# Shaping a nanobody against arsenate reductase ArsC

A helix-borne tryptophan marks this site on arsenate reductase ArsC from Candidatus Pelagibacteraceae, beside a proline-rich loop and flanking lysines. All structures and outcomes here are computed, not measured.

Target: MKKVLFLCTGNSARSIISECLLNQIGVGKFRAHSAGSKPTGKVNPFTIKVLKKNNIDYKNVSSKSWNTFSNIKFHTVVTVCNNAVNETCPIYPGSPNKLHWDLEDPAAFNGNDEEKLNEFQRIFDQIHELIKKEFLNT

Starting nanobody: QVQLQESGGGLVQAGGSLRLSCAASGTISSKYSGGWYRQAPGKEREFVATIAYDGNAMYADSVKGRFTISRDNAKNTVYLQMNSLKPEDTAVYYCAVEYPSRRVKTYWGQGTQVTVSS

Here is the predicted structure of the unmutated complex.
Amino acid sequence: MKKVLFLCTGNSARSIISECLLNQIGVGKFRAHSAGSKPTGKVNPFTIKVLKKNNIDYKNVSSKSWNTFSNIKFHTVVTVCNNAVNETCPIYPGSPNKLHWDLEDPAAFNGNDEEKLNEFQRIFDQIHELIKKEFLNT
Amino acid sequence: QVQLQESGGGLVQAGGSLRLSCAASGTISSKYSGGWYRQAPGKEREFVATIAYDGNAMYADSVKGRFTISRDNAKNTVYLQMNSLKPEDTAVYYCAVEYPSRRVKTYWGQGTQVTVSS
Repeated sequence: MKKVLFLCTGNSARSIISECLLNQIGVGKFRAHSAGSKPTGKVNPFTIKVLKKNNIDYKNVSSKSWNTFSNIKFHTVVTVCNNAVNETCPIYPGSPNKLHWDLEDPAAFNGNDEEKLNEFQRIFDQIHELIKKEFLNT
Repeated sequence: QVQLQESGGGLVQAGGSLRLSCAASGTISSKYSGGWYRQAPGKEREFVATIAYDGNAMYADSVKGRFTISRDNAKNTVYLQMNSLKPEDTAVYYCAVEYPSRRVKTYWGQGTQVTVSS
């Protein structure tokens, strides 16, 4: 199986959603992980809510440092950051296939719980399409 | 277009120290990642250290505790402080600067030789 890392700064929302999605819909082909260059240490509660809502397994997710993976070779690393707000984009070292997904951070969205969940769903749907396009040849 | 100039290499005895510098020039976008790689004769190029724009760094296990990567964003310069040098550290050291795009863009320096004598 090909190893994939989803990397952002905080590792609390976008990279966690990406990890869980690819592990489920890419089962048998890919093993996904996620990390942060400056992890928050806590998965956003709405990350869990949106994964549960969409019947995506989220077992053992955590916000963790990219240093956890210093001895692992990845086939592909996807850096997730939002260019519109000039977000810091950590880039994983080495020779993997290196991609960038320009995604808004749903954790930065201001709203009530329903509005937050809708924003997380919007980003979830974007990630789903990107995974299909980049990993599932669809 | 980005151009990278390494400096600070040379010959040093085991246990000694060197500081490498990598000055970036040309069209510099903000938020680049900086890095150092090395290649010994007959070996594949290997990762040494990387530093994100905000200063968060990652190191190869072989250099942890001995090498420190740093950056001066005002000067567009990335540094590698190499302490407690060993003969196994002998290599050409390459600076890399990387930018997010649809596929990550990587720019490489020409390399600087580091030789550690026993």

Numbering is sequential along each chain, not by an antibody scheme. Each mutant is built on and compared with the incumbent, the best design so far.

## Asp33, Asp56 and Arg58

Is binding preserved, improved or reduced with aspartates in place of Ser33 and Asn56 and arginine in place of Met58?

Prediction: Greatly reduced, with no reliable pose. Ser33 in CDR1 originally touches the target's Ile91, while Met58 in CDR2 covers its Trp66, Tyr92 and Pro93. Charges may suit these nonpolar surfaces poorly, though no swap is isolated.

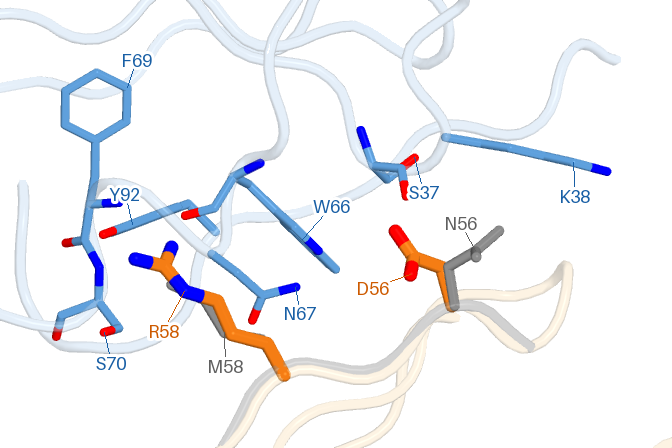
Arg58 and Asp56 overlaid on the earlier pose near target Trp66 and Lys38, with old side chains gray, new ones orange and target residues blue. Each close-up shows one of several predicted models, with close polar atoms joined by dashes; the description keeps to bonds found in a majority of the models.

## Asp98

Should aspartate in place of Glu98 keep, gain or lose binding?

Prediction: Likely to lose heavily. Glu98 in CDR3 rests on the target's Ile91 and forms a salt bridge with its Lys98. The mutant has no dependable pose, so in this setting the shorter acid may reach less well.

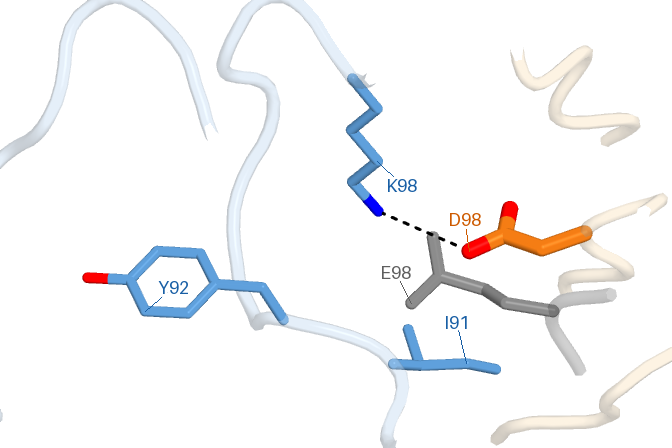
Asp98 near target Ile91 and Lys98.

## Thr56

Could threonine in place of Asn56 weaken the interaction?

Prediction: Yes, it likely does. Both CDR2 side chains touch the target's Ser37 and Lys38. Elsewhere, the binder gains a salt bridge and trades one hydrogen bond for another, leaving the decline unexplained.

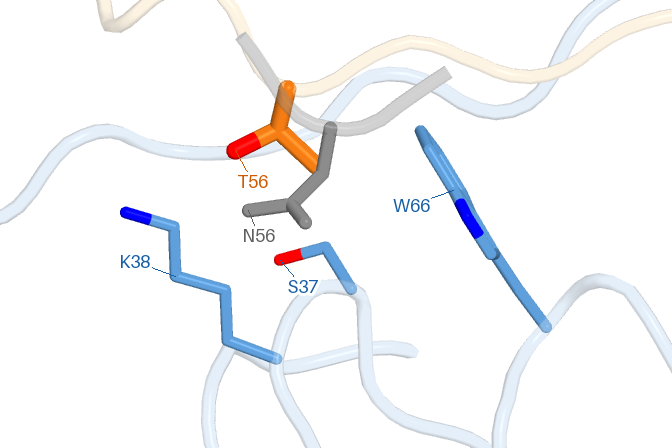
Thr56 near target Ser37 and Lys38.

## Asp53, Ala54, Tyr57 and Trp100

How does binding fare with aspartate in place of Tyr53, alanine for Asp54, tyrosine for Ala57 and tryptophan for Pro100?

Prediction: Reduced. Asp53 pairs with the target's Lys38, and Trp100 extends proline's contacts to its Lys98, Leu99 and His100. But Ala54 lets go of target Thr88, and framework Tyr37 stops packing against target Gly94. Added contacts need not mean a better fit.

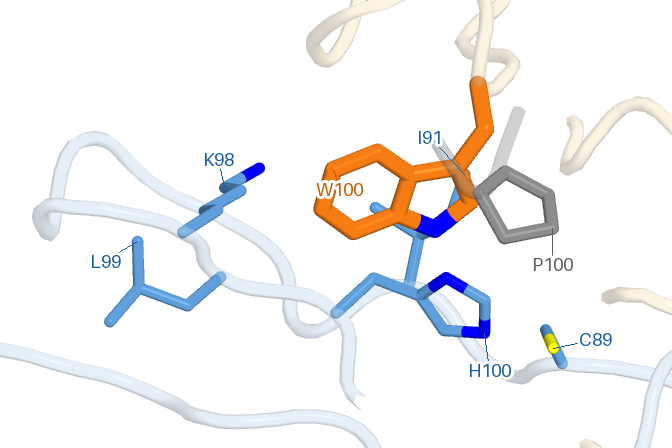
Trp100 near target Ile91, Leu99 and His100.

## Lys98

Is lysine in place of Glu98 expected to keep, gain or lose binding?

Prediction: Likely to lose heavily, with no convincing pose. A positive charge replaces the acid that pairs with the target's Lys98, probably turning attraction into repulsion.

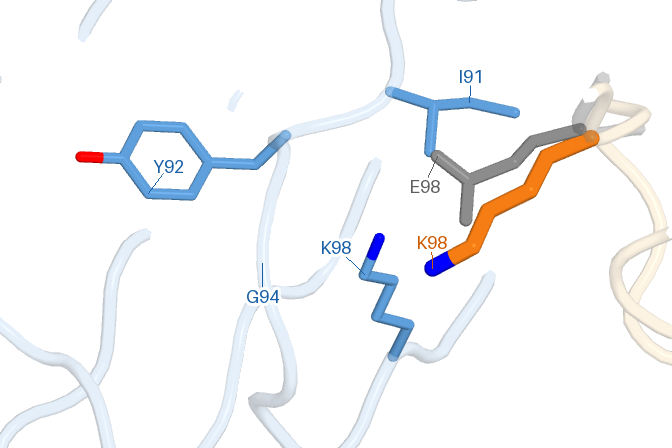
Binder Lys98 overlaid on the earlier pose near target Ile91 and Lys98.

## Leu52

Could leucine in place of Ala52 weaken the interaction?

Prediction: Unlikely; it should strengthen it. Alanine touches only the target's Pro90, whereas leucine also reaches Trp66 and Thr88, apparently filling a largely nonpolar gap beside CDR2. The binder's Asp54 also gains a salt bridge to target Lys38. This mutant becomes the incumbent.

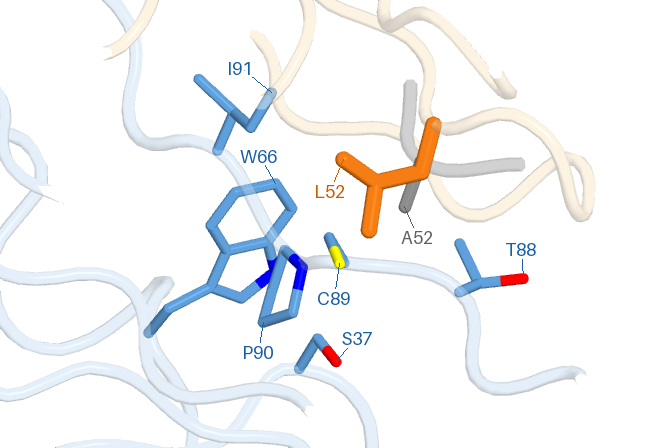
Leu52 near target Trp66, Thr88 and Pro90.

## Ile52, Thr56, Tyr102 and Ile104

Is binding preserved, improved or reduced with isoleucines in place of Leu52 and Val104, threonine for Asn56 and tyrosine for Arg102?

Prediction: Reduced. Ile52 misses the target's Trp66, and Thr56 loses asparagine's hydrogen bond to the target's Ser37 backbone. These losses may outweigh CDR3's gains, where Tyr102 hydrogen-bonds to target His100 and Glu134.

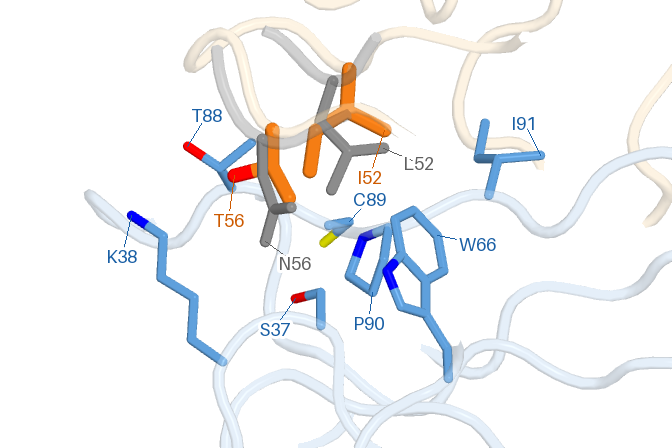
Ile52 and Thr56 near target Ser37, Trp66 and Pro90.

## Ile52, Tyr102 and Ile104

Should isoleucines in place of Leu52 and Val104, with tyrosine for Arg102, keep, gain or lose binding?

Prediction: Likely to lose binding, so Thr56 is not needed for a decline. Ile52 now retains all of leucine's partners, and Ile104 adds target Leu99 and His100. The contacts offer no explanation, although isoleucine branches nearer the backbone and may fit differently.

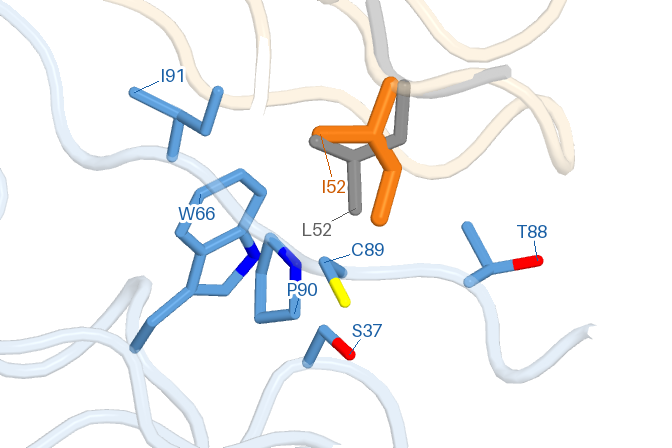
Ile52 near target Trp66, Thr88 and Pro90.

## Pro52

Could proline in place of Leu52 weaken the interaction?

Prediction: Yes, probably severely. Proline keeps the target's Trp66 but loses Thr88 and Pro90, and the binder's Asp54 also leaves Thr88. The compact, rigid ring may both underfill the gap and reshape CDR2.

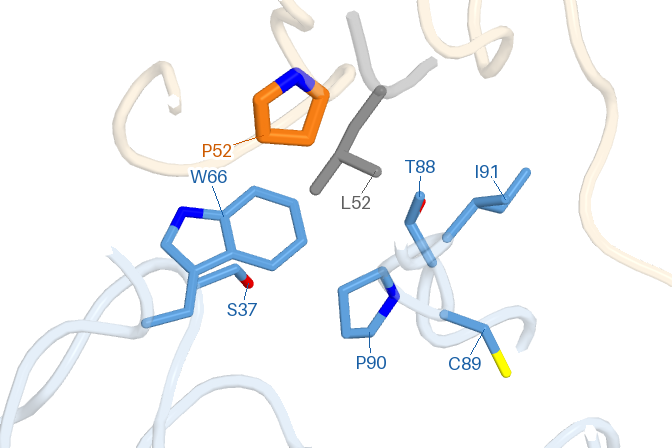
Pro52 near target Trp66, Thr88 and Pro90.

## Ile100, Tyr102 and Ile104

Is binding preserved, improved or reduced with isoleucines in place of Pro100 and Val104 and tyrosine for Arg102?

Prediction: Improved, and all three swaps join the incumbent. Ile100 keeps proline's contacts with the target's Cys89 and His100 and adds Asn83 and Ile91. Tyr102 makes no lasting contact, and Ile104 loses valine's backbone hydrogen bond to target Lys98. Fuller packing at position 100 is a plausible cause, but is not tested alone.

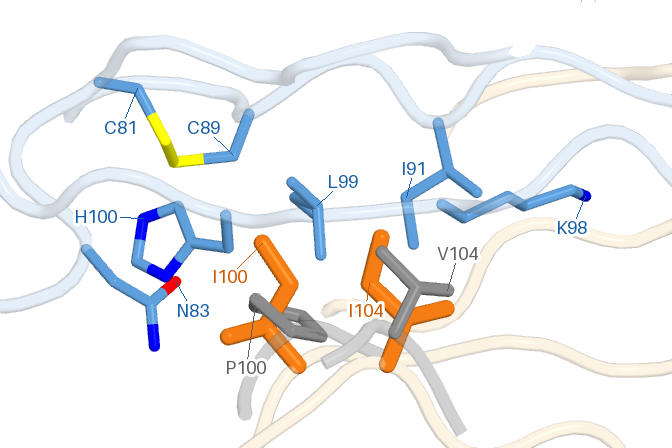
Ile100 and Ile104 near target Cys89, Ile91 and His100.

## Gln31, Val52, Gly57 and Tyr58

What is expected of glutamine in place of Lys31, valine for Leu52, glycine for Ala57 and tyrosine for Met58?

Prediction: Likely to lose heavily, with no trustworthy pose. The incumbent's Lys31 hydrogen-bonds to the target's backbone, while Leu52 and Met58 share its Trp66. Shortening one and enlarging the other may spoil that fit.

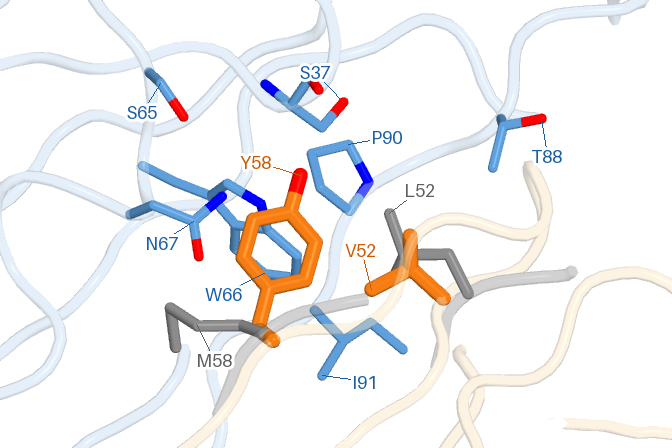
Tyr58 and Val52 overlaid on the earlier pose near target Trp66 and Pro90.

## Ala33, Thr56, Asp98 and Gln106

Could alanine in place of Ser33, threonine for Asn56, aspartate for Glu98 and glutamine for Thr106 weaken the interaction?

Prediction: Unlikely; they should strengthen it, and all four join the incumbent. Gln106 hydrogen-bonds to the target's Ser95 and Gly94 backbone, where threonine had no steady contact. Ala33 sits more firmly on target Ile91, Asp98 keeps the salt bridge, and Thr56 touches target Ser37 without asparagine's hydrogen bond. Asp98 and Thr56 each lost ground alone, so context evidently matters, and no single swap earns the credit.

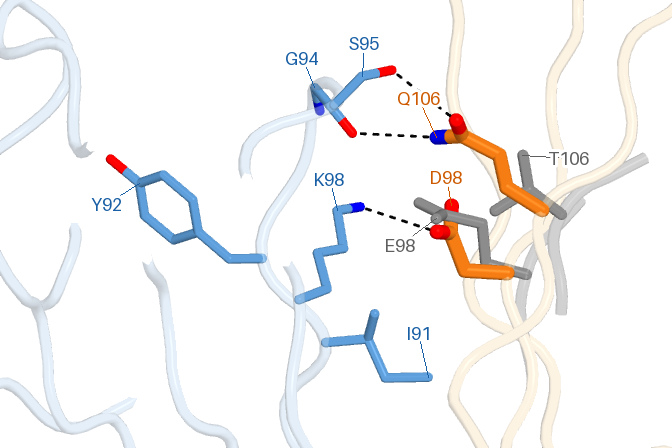
Asp98 and Gln106 near target Gly94, Ser95 and Lys98.

## Gly52, Phe53, Asn56 and Lys98

How does binding fare with glycine in place of Leu52, phenylalanine for Tyr53, asparagine for Thr56 and lysine for Asp98?

Prediction: Greatly reduced, with no credible pose. Glycine removes the side chain lying against the target's Trp66 and Pro90, and lysine puts a like charge opposite its Lys98. Either might suffice.

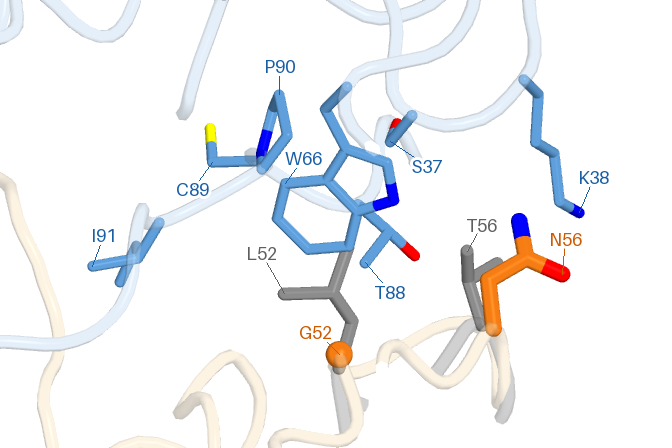
Gly52 and Asn56 overlaid on the earlier pose near target Ser37, Trp66 and Pro90.

## Asn54

Should asparagine in place of Asp54 keep, gain or lose binding?

Prediction: Likely to lose binding. The similarly shaped amide still touches the target's Thr88 but forfeits the salt bridge to its Lys38. With other contacts unchanged, the charge itself appears to matter.

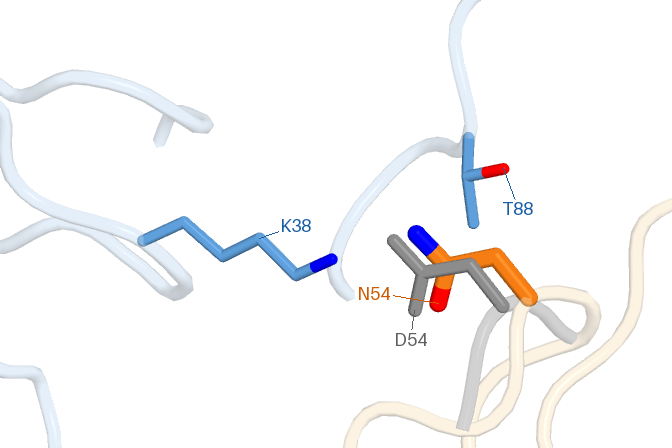
Asn54 near target Lys38 and Thr88.

## Thr52

Could threonine in place of Leu52 weaken the interaction?

Prediction: Yes, probably severely. Threonine only grazes the target's Trp66, Thr88 and Pro90, all of which leucine packs against. It seems too short and polar for this gap.

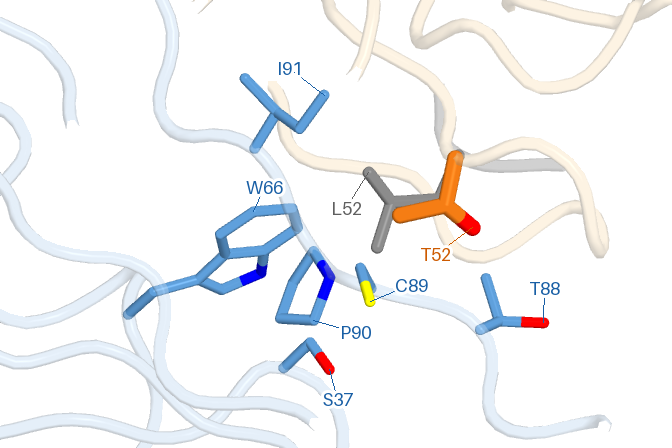
Thr52 near target Trp66, Thr88 and Pro90.

## Val52, Leu54 and Phe98

Is binding preserved, improved or reduced with valine in place of Leu52, leucine for Asp54 and phenylalanine for Asp98?

Prediction: Greatly reduced, and no reliable pose emerges. The acids that pair with the target's Lys38 and Lys98 both go, while valine has less reach toward its Trp66. All three may contribute.

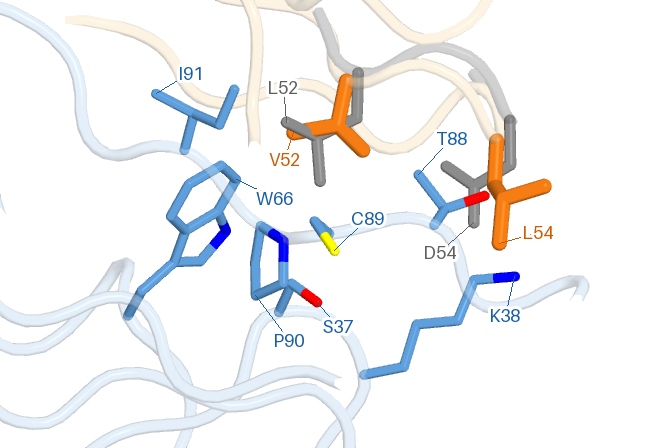
Val52 and Leu54 overlaid on the earlier pose near target Lys38 and Trp66.

## Ser50, Asn53, Glu54 and Phe59

What is expected of serine in place of Thr50, asparagine for Tyr53, glutamate for Asp54 and phenylalanine for Tyr59?

Prediction: Likely to lose heavily, although Glu54 keeps the bridge to the target's Lys38. Ser50 only brushes target Pro93, and the binder's Leu52 shifts from target Pro90 to Ile91. Looser packing on the prolines may be responsible.

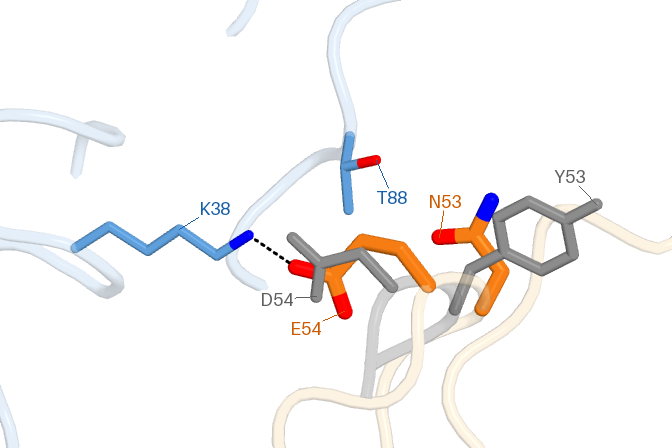
Glu54 and Asn53 near target Lys38 and Thr88.

## Asn54, Ser56 and Val58

Could asparagine in place of Asp54, serine for Thr56 and valine for Met58 weaken the interaction?

Prediction: Yes, probably severely; no dependable pose remains. Asn54 already costs a salt bridge alone, and valine is probably too short to span the target's Trp66, Asn67, Ser70 and Pro93 as methionine does.

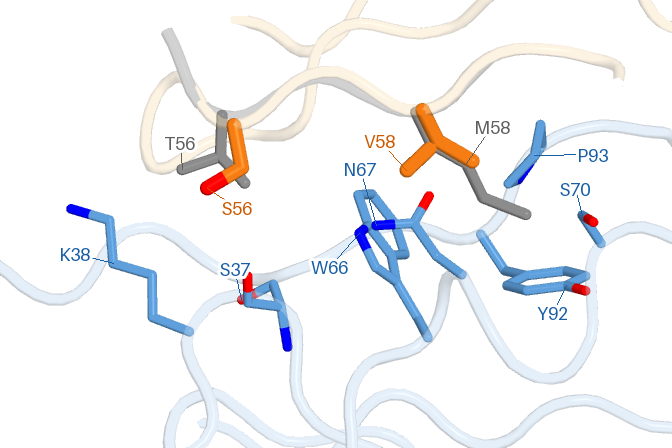
Val58 and Ser56 overlaid on the earlier pose near target Ser37, Trp66 and Pro93.

## The overall best design

The last incumbent carries Ala33, Leu52, Thr56, Asp98, Ile100, Tyr102, Ile104 and Gln106. It is predicted to bind far better than the start, with a confidently modelled interface.

Sequence: QVQLQESGGGLVQAGGSLRLSCAASGTISSKYAGGWYRQAPGKEREFVATILYDGTAMYADSVKGRFTISRDNAKNTVYLQMNSLKPEDTAVYYCAVDYISYRIKQYWGQGTQVTVSS

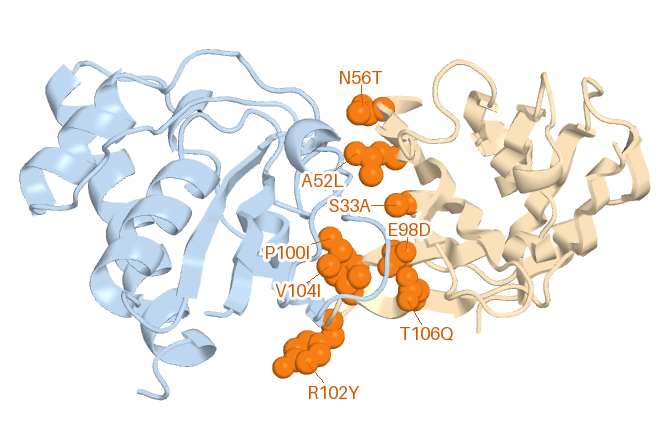
The final complex, with the target pale blue, the binder pale orange and changed side chains as orange spheres.

## What does this target want from a binder?

The predictions favor a nonpolar core. The clearest case is the binder's Leu52, against the target's Trp66, Thr88 and Pro90. Binder Met58, Thr50 and Phe47 cover target Pro93, while Ala33, Ile100 and Ile104 line the surface around target Cys89, Ile91 and His100, though these are never tested singly.

Around that core, the predictions favor acids at binder positions 54 and 98, facing target Lys38 and Lys98, with the suitable length at 98 depending on context. Binder Tyr37 and Gln106 supply hydrogen bonds along target Gly94 and Ser95.

They disfavor small, polar or beta-branched residues at binder position 52, loss of charge at 54 and a positive charge at 98. Every mutant replacing Met58 also fares badly, though always with other swaps.